# A nanobody against an Oscillospiraceae transcriptional repressor

A methionine in a helix, with a leucine in the adjoining loop, offers a greasy patch on this target, a transcriptional repressor from Oscillospiraceae (possibly just one domain of it). The binder is a nanobody. Every structure and binding effect described here comes from computation, not experiment.

Target sequence: MIQRRFSKQRQIIYDMIVNNPVHPTADYIYNFLKGEYPELSLGTVYRNLNVLTEMGLILKITSQSDSEHYDANTSNHYHLMCEECNHIFDLSVPYLDKIEEDAQTNCKHKIKYHSLVFTGVCEHCINEK

Starting nanobody: QVQLQQSGGGLVQAGGSLRLSCAASGRTSSIEATGWFRQAPGKEREFVGGINWKTGRTTYADSVRGRFTISRDDAKATVYLQMNSLKPEDTAVYYCATFVKYVYNGKYRLYEIWGQGTQVTVSS

This is the structural model for those sequences.
């Protein structure tokens, strides 16, 4: 018999990210969920985000921002961090599938993967100013 | 549906080794990842390590890194936890869990299926 008793909070966190694709921070997730799930602590949110990230079920987006952002879309794609509002946005720029191969040319280091986050100003912040 | 059957475990002396198995059956094509968790008496359940079924990447908690190894036999849909250099602190009930995606109303949802647990006891 299979038991599903240990993952309710992790399922709730994952489903929130999928249904709210705003690249939320842990604080955003916590504040969003705490009204309906008052027993959920910020520490529990971080622990479950770490499990989901380590398992490759969500993407952790590291930028120049003070906070980490999360994305349920784990496919290869790029992001913009808006330096005005600190929100994260998807970009449609083609993924650079061969950049590791190009960097490996005449390189004795072993190159495994890359990550890239653009920094700029989002259209909302441009229009607000 | 996916069902899990755990095997392995038991009593071993400190410094010894054990291998745990987590065999999946049913709709195994829907599995995204398998994780190992453990719970010692009076403690919270903690993540030990895992393997992503799509990328093959493994990850480990700091407390077991270098001593535990996770592998998968694709043909048997079975994930293994090889535990070497065991310490008394590794004594716990070990659980495997699979993470399964499904589509509901056009959106992906994630759920977990847990094995029954197996006792590992490391004597000094």

Numbering runs sequentially along each chain, without an antibody scheme. Each design makes one replacement in the template, meaning the best nanobody so far, and is compared with it.

## Target Met55 and the surrounding surface

Problem. Gly35Met in the binder's CDR1: keep or toss, as far as predicted binding goes?

Solution. Toss; predicted binding worsens. Gly35 only grazes target Met55, whereas methionine rests against both Met55 and Leu57. But the nanobody repositions. Although binder Tyr108 gains a backbone hydrogen bond to target Asn19, binder Glu32, Ala33 and Asn52 lose their holds on the Met55 and Leu57 patch. The added bulk probably displaces more than it contributes.

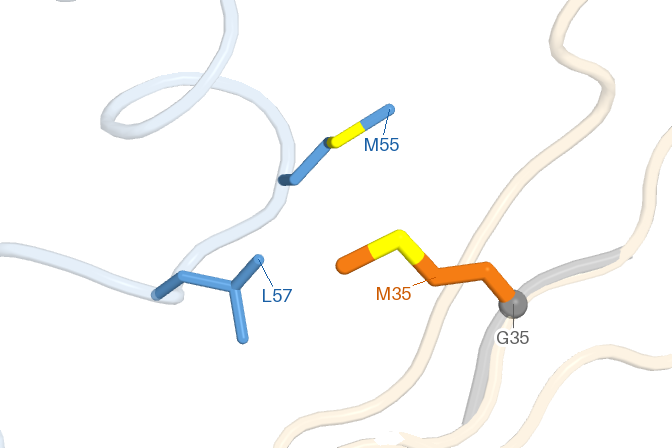
Gly35Met beside target Met55 and Leu57, with the old binder laid onto the new pose, the old side chain gray, the new one orange and target residues blue. Throughout, dashed lines are the polar contacts of just the one model drawn; the description keeps to bonds found in a majority of the models.

Problem. Does Phe99Ala in CDR3 bring about stronger predicted binding than the template's?

Solution. No, predicted binding weakens greatly. Phe99 lies against target Met55 and Leu57, but alanine reaches only Leu57. The binder settles differently, gaining contacts with target Thr74 and Ser75 while its Ala33, Phe47 and Asn52 all let go of Met55. The ring appears to anchor this hydrophobic cluster.

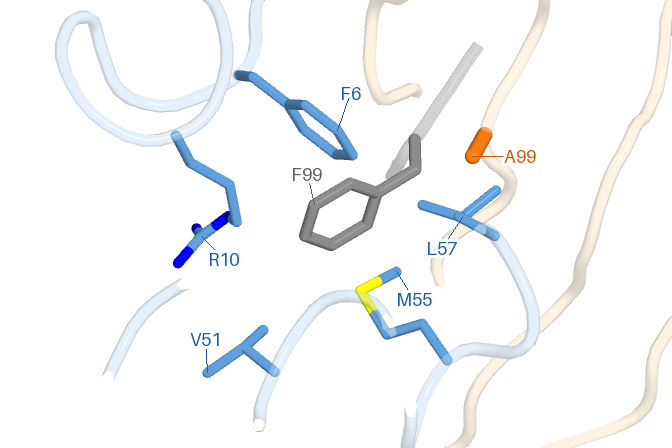
Phe99Ala with target Phe6, Arg10, Val51, Met55 and Leu57.

Problem. Does the CDR3 variant Lys107Glu retain less predicted affinity than the template?

Solution. Yes, it is predicted to retain less. Lys107 just brushes target Asn19, and glutamate finds no lasting partner. The binder moves, picking up contacts elsewhere but losing those of its Phe47 and Asn52 with target Met55 and of its Thr59 with target Glu54. A negative charge may be unwelcome here, though the local contacts do not show why.

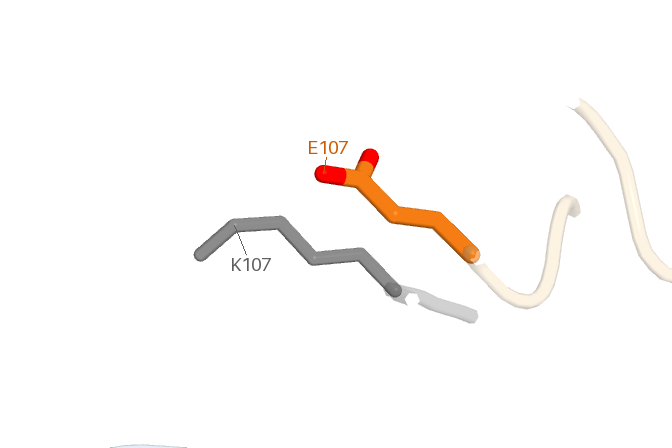
Lys107Glu, with the old binder laid onto the new pose and no target residue near enough to draw.

Problem. Is predicted binding diminished in the CDR2 variant Asn52His?

Solution. Yes, it is predicted to diminish. Asn52 hydrogen-bonds to the backbone of target Met55, while histidine merely leans on target Gly56. A new contact between binder Phe37 and target Val51 does not compensate. The small amide probably suits the exposed backbone better than a rigid ring does.

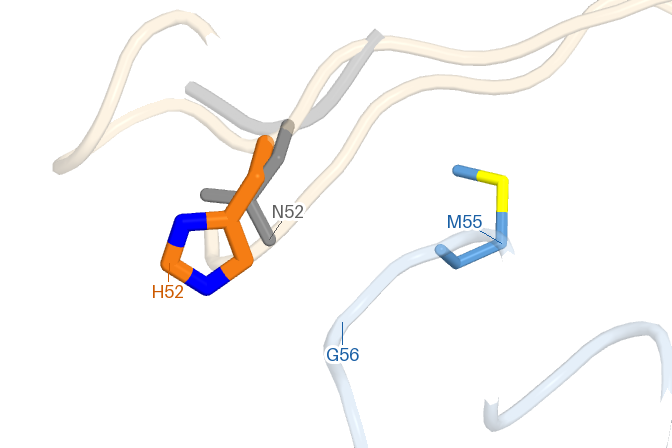
Asn52His beside target Met55 and Gly56.

Problem. Ala33Leu in CDR1: keep or toss, going by predicted binding?

Solution. Keep; predicted binding improves, and this design becomes the template. Ala33 touches target Met55, whereas leucine lies against target Gly56 and Leu57. As the nanobody resettles, its Asn52 trades the Met55 backbone for a hydrogen bond to target Thr74, and its Thr55 meets target Ser75 and Asn76. Binder Glu32 and Thr59 loosen from target Leu57 and Glu54, respectively. The gain plausibly reflects both fuller nonpolar cover of the loop and the new seating of CDR2.

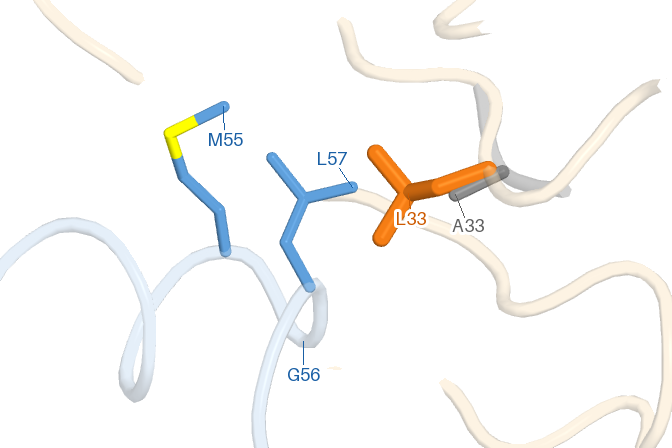
Ala33Leu with target Met55, Gly56 and Leu57, the old binder laid onto the new pose.

## The target's Tyr14 helix and neighboring Leu57

Problem. Does Leu110Phe in CDR3 yield stronger predicted binding than that of the template, which now carries Leu33?

Solution. No, predicted binding weakens. Leu110 nestles against target Tyr14 and Leu57, and its backbone hydrogen-bonds to target Gln11 and Asp15. Phenylalanine touches target Phe6, Gln11 and Tyr14, but those bonds disappear, as does the salt bridge from binder Arg109 to Asp15. The larger ring likely nudges the loop out of bonding position.

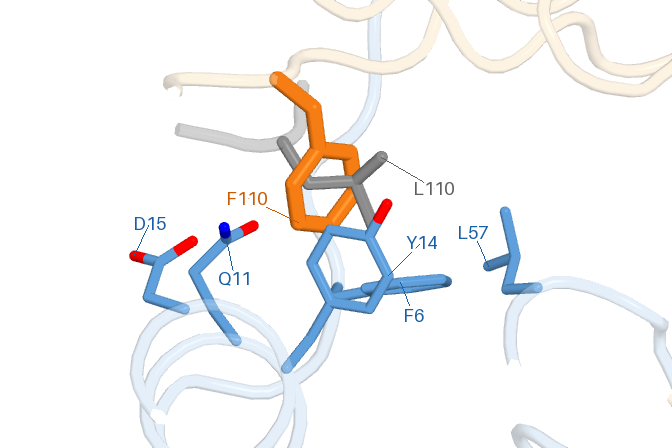
Leu110Phe among target Phe6, Gln11, Tyr14, Asp15 and Leu57.

Problem. Does the CDR1 variant Glu32Leu retain less predicted affinity than the template?

Solution. Yes, it retains less in the model. Glu32 skims target Tyr14, Leu57 and Thr74, while leucine skims only Tyr14. The nonpolar side chain thus finds no snug surface to bury against, although such faint contacts do little to explain the loss.

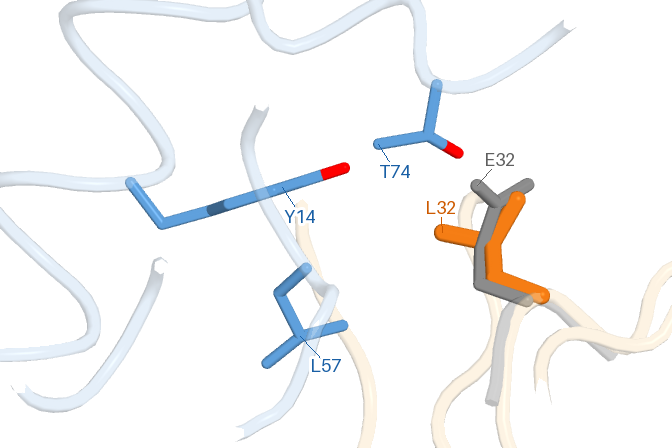
Glu32Leu near target Tyr14, Leu57 and Thr74.

Problem. Is predicted binding diminished in the CDR3 variant Phe99Ile?

Solution. Yes, the prediction falls sharply. Phe99 covers target Met55 and Leu57, but with isoleucine the nanobody cannot be placed reliably, so no new contacts can be described. Taken with the alanine result, this suggests that being nonpolar is insufficient, and that the ring's size and flat shape matter.

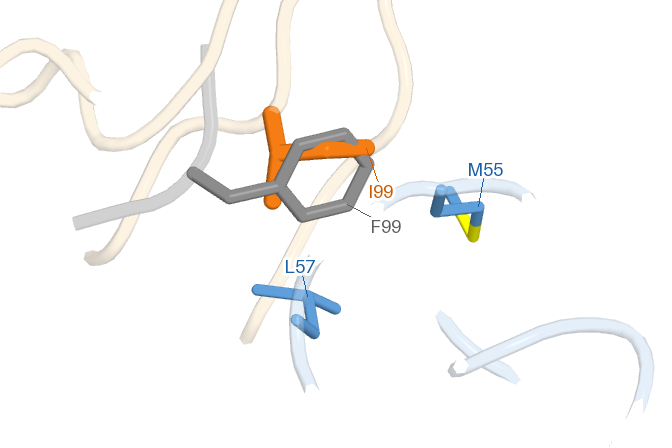
Phe99Ile with target Met55 and Leu57.

Problem. Arg109Phe in CDR3: keep or toss, in terms of expected binding?

Solution. Toss; expected binding worsens. Arg109 forms a salt bridge with target Asp15, which phenylalanine hardly reaches. An uncharged ring is a poor partner for a carboxylate, so the lost charge pairing is the likely cost.

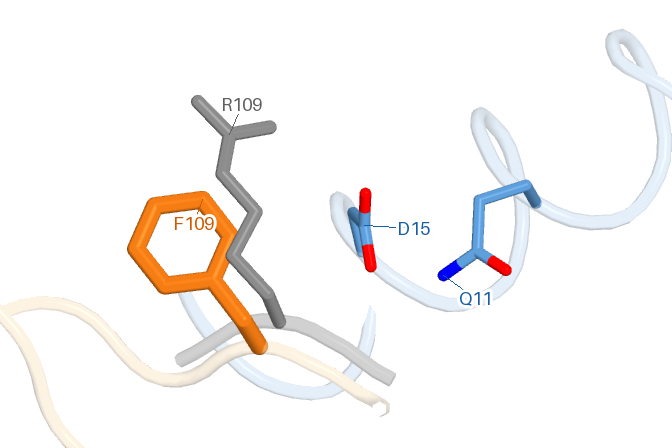
Arg109Phe beside target Gln11 and Asp15.

Problem. Does Lys107Leu in CDR3 bring about stronger predicted binding than the template's?

Solution. No; predicted binding roughly matches it, and the template keeps lysine. Both side chains rest against target Asn19. Positive charge therefore seems dispensable here, which suggests that glutamate's earlier penalty comes from the acid introduced rather than the lysine removed.

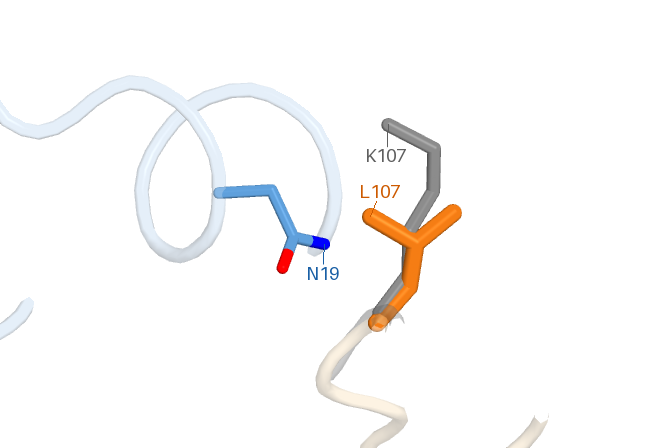
Lys107Leu beside target Asn19.

## The target loop from Thr74 to Asn76

Problem. Does the CDR2 variant Thr55Lys retain less predicted affinity than the template?

Solution. Yes, far less is predicted. Binder Thr55 sits against target Ser75 and Asn76. Lysine keeps these contacts, and also touches target Thr74 and hydrogen-bonds to its backbone. The added contacts do not account for the drop; perhaps a long side chain is hard to accommodate against this loop.

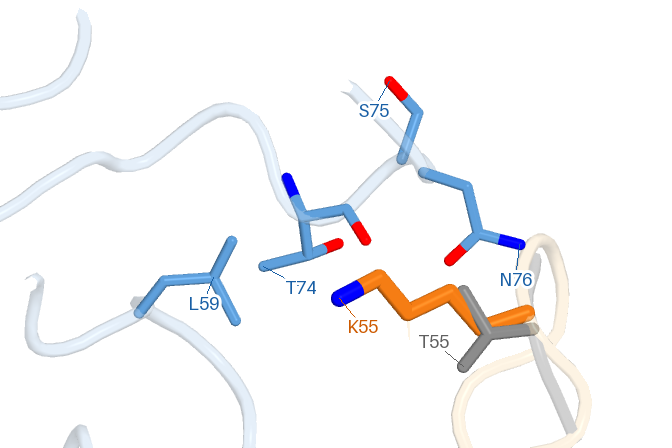
Thr55Lys with target Leu59, Thr74, Ser75 and Asn76.

Problem. Is predicted binding diminished when the same binder position takes the replacement Thr55Leu?

Solution. Yes, greatly so in the model. Leucine extends threonine's contacts with target Ser75 and Asn76 to Thr74, and binder Phe37 and Trp114 reach target Phe6. However, binder Leu33 loses target Gly56. Since charged and nonpolar replacements both fare badly, the position may need threonine's compact shape or its hydroxyl.

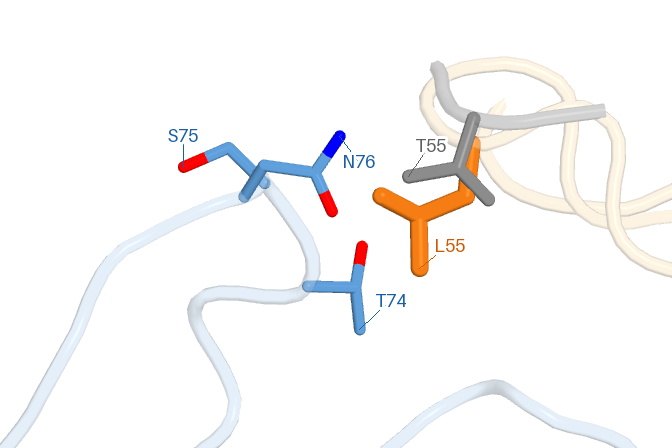
Thr55Leu against target Thr74, Ser75 and Asn76.

## From the target's Tyr14 helix to Tyr113

Problem. Lys101Leu in CDR3: keep or toss, judging by computed binding?

Solution. Keep; computed binding improves, and this design becomes the template. Lys101 has only glancing contact with target Tyr14 and Val18, whereas leucine fits against both. An aromatic ring and a valine form a nonpolar surface that probably favors leucine over a charged side chain. The gain comes even though binder Thr55 slips off target Asn76.

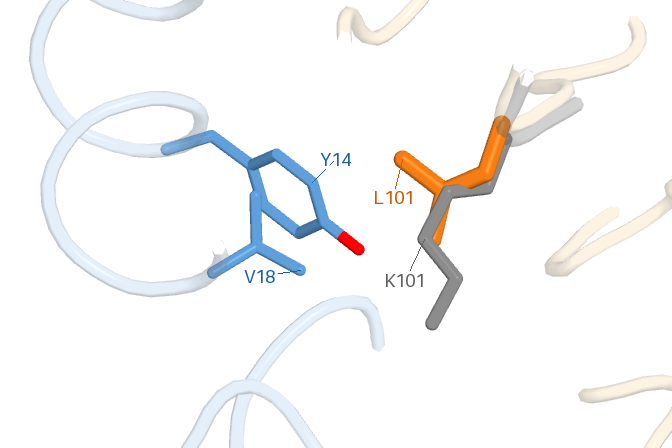
Lys101Leu beside target Tyr14 and Val18.

Problem. With Leu33 and Leu101 in the template, does Lys107Leu bring about stronger predicted binding?

Solution. No; the prediction is about level, so lysine stays. Leucine firms up lysine's faint contact with target Asn19, and binder Phe99 and Glu112 gain contact with target Phe6. More contact evidently need not mean a better design, and this position again appears to tolerate either residue.

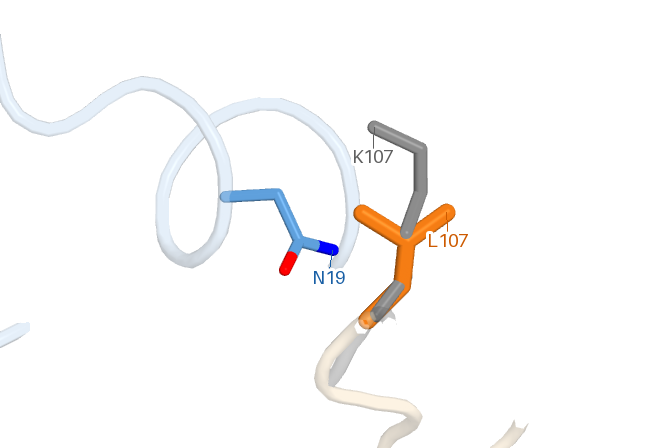
Lys107Leu near target Asn19.

Problem. On this same template, does the Leu110Phe variant retain less predicted affinity?

Solution. Yes, it is predicted to retain much less. Leu110 touches target Tyr14 and makes backbone hydrogen bonds to target Gln11 and Asp15. With phenylalanine, no trustworthy arrangement of the complex emerges. Both templates thus disfavor the ring, consistent with a tight space where the binder's backbone must approach the helix closely.

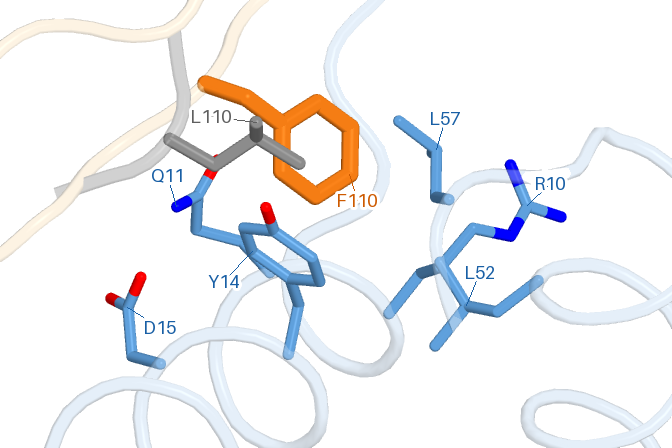
Leu110Phe with target Arg10, Gln11, Tyr14, Asp15, Leu52 and Leu57.

Problem. Is predicted binding diminished in the CDR2 variant Arg57Phe?

Solution. Yes, it is computed to diminish. Binder Arg57 lies against target Tyr113, while phenylalanine keeps no consistent contact with the target. Arginine's long, flexible side chain probably reaches a tyrosine that the shorter ring cannot.

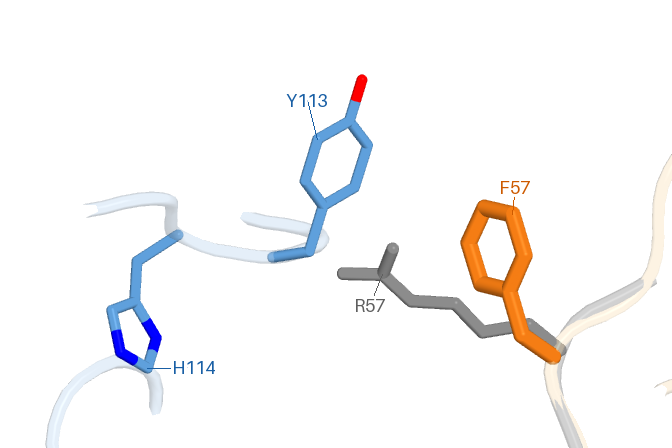
Arg57Phe near target Tyr113 and His114.

## The resulting nanobody

The best design carries Ala33Leu and Lys101Leu. Its predicted binding is far better than the starting nanobody's, and its interface is modelled with moderate confidence.

Final sequence: QVQLQQSGGGLVQAGGSLRLSCAASGRTSSIELTGWFRQAPGKEREFVGGINWKTGRTTYADSVRGRFTISRDDAKATVYLQMNSLKPEDTAVYYCATFVLYVYNGKYRLYEIWGQGTQVTVSS

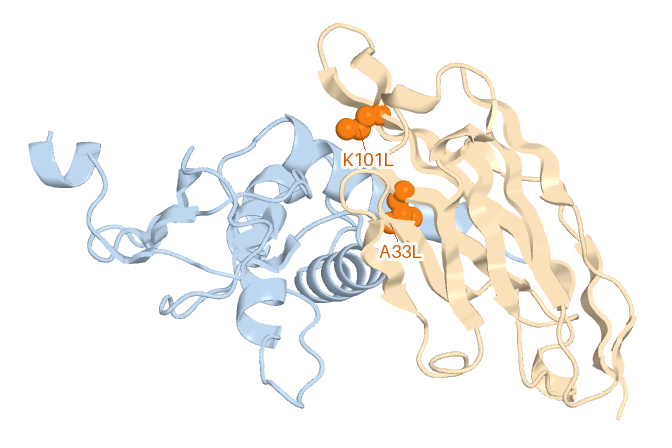
The whole final complex, with the target pale blue, the binder pale orange and side chains that differ from the start as orange spheres.

## What this target wants from a binder

The predictions favor nonpolar cover for target Met55, Gly56 and Leu57. Binder Phe99 and Leu33 supply it, with framework Phe37 and Phe47 also meeting Met55. Beside them, binder Asn52 hydrogen-bonds to target Thr74 and the Gly56 backbone, compact Thr55 rests on target Ser75, and long Arg57 reaches target Tyr113.

Along the Tyr14 helix, the predictions favor leucine at binder position 101, against target Tyr14 and Val18, and at 110, whose backbone bonds to target Gln11 and Asp15. Arginine is preferred to phenylalanine at binder position 109, although its salt bridge is not among the final model's contacts. Position 107 accepts lysine or leucine.

In the binder, the predictions most strongly disfavor shrinking Phe99, enlarging Thr55 and putting phenylalanine at 110. They also disfavor methionine at 35, leucine at 32, histidine at 52, phenylalanine at 57 and glutamate at 107. Added hydrophobic bulk is favored only where it meets a matching surface and fits the available space.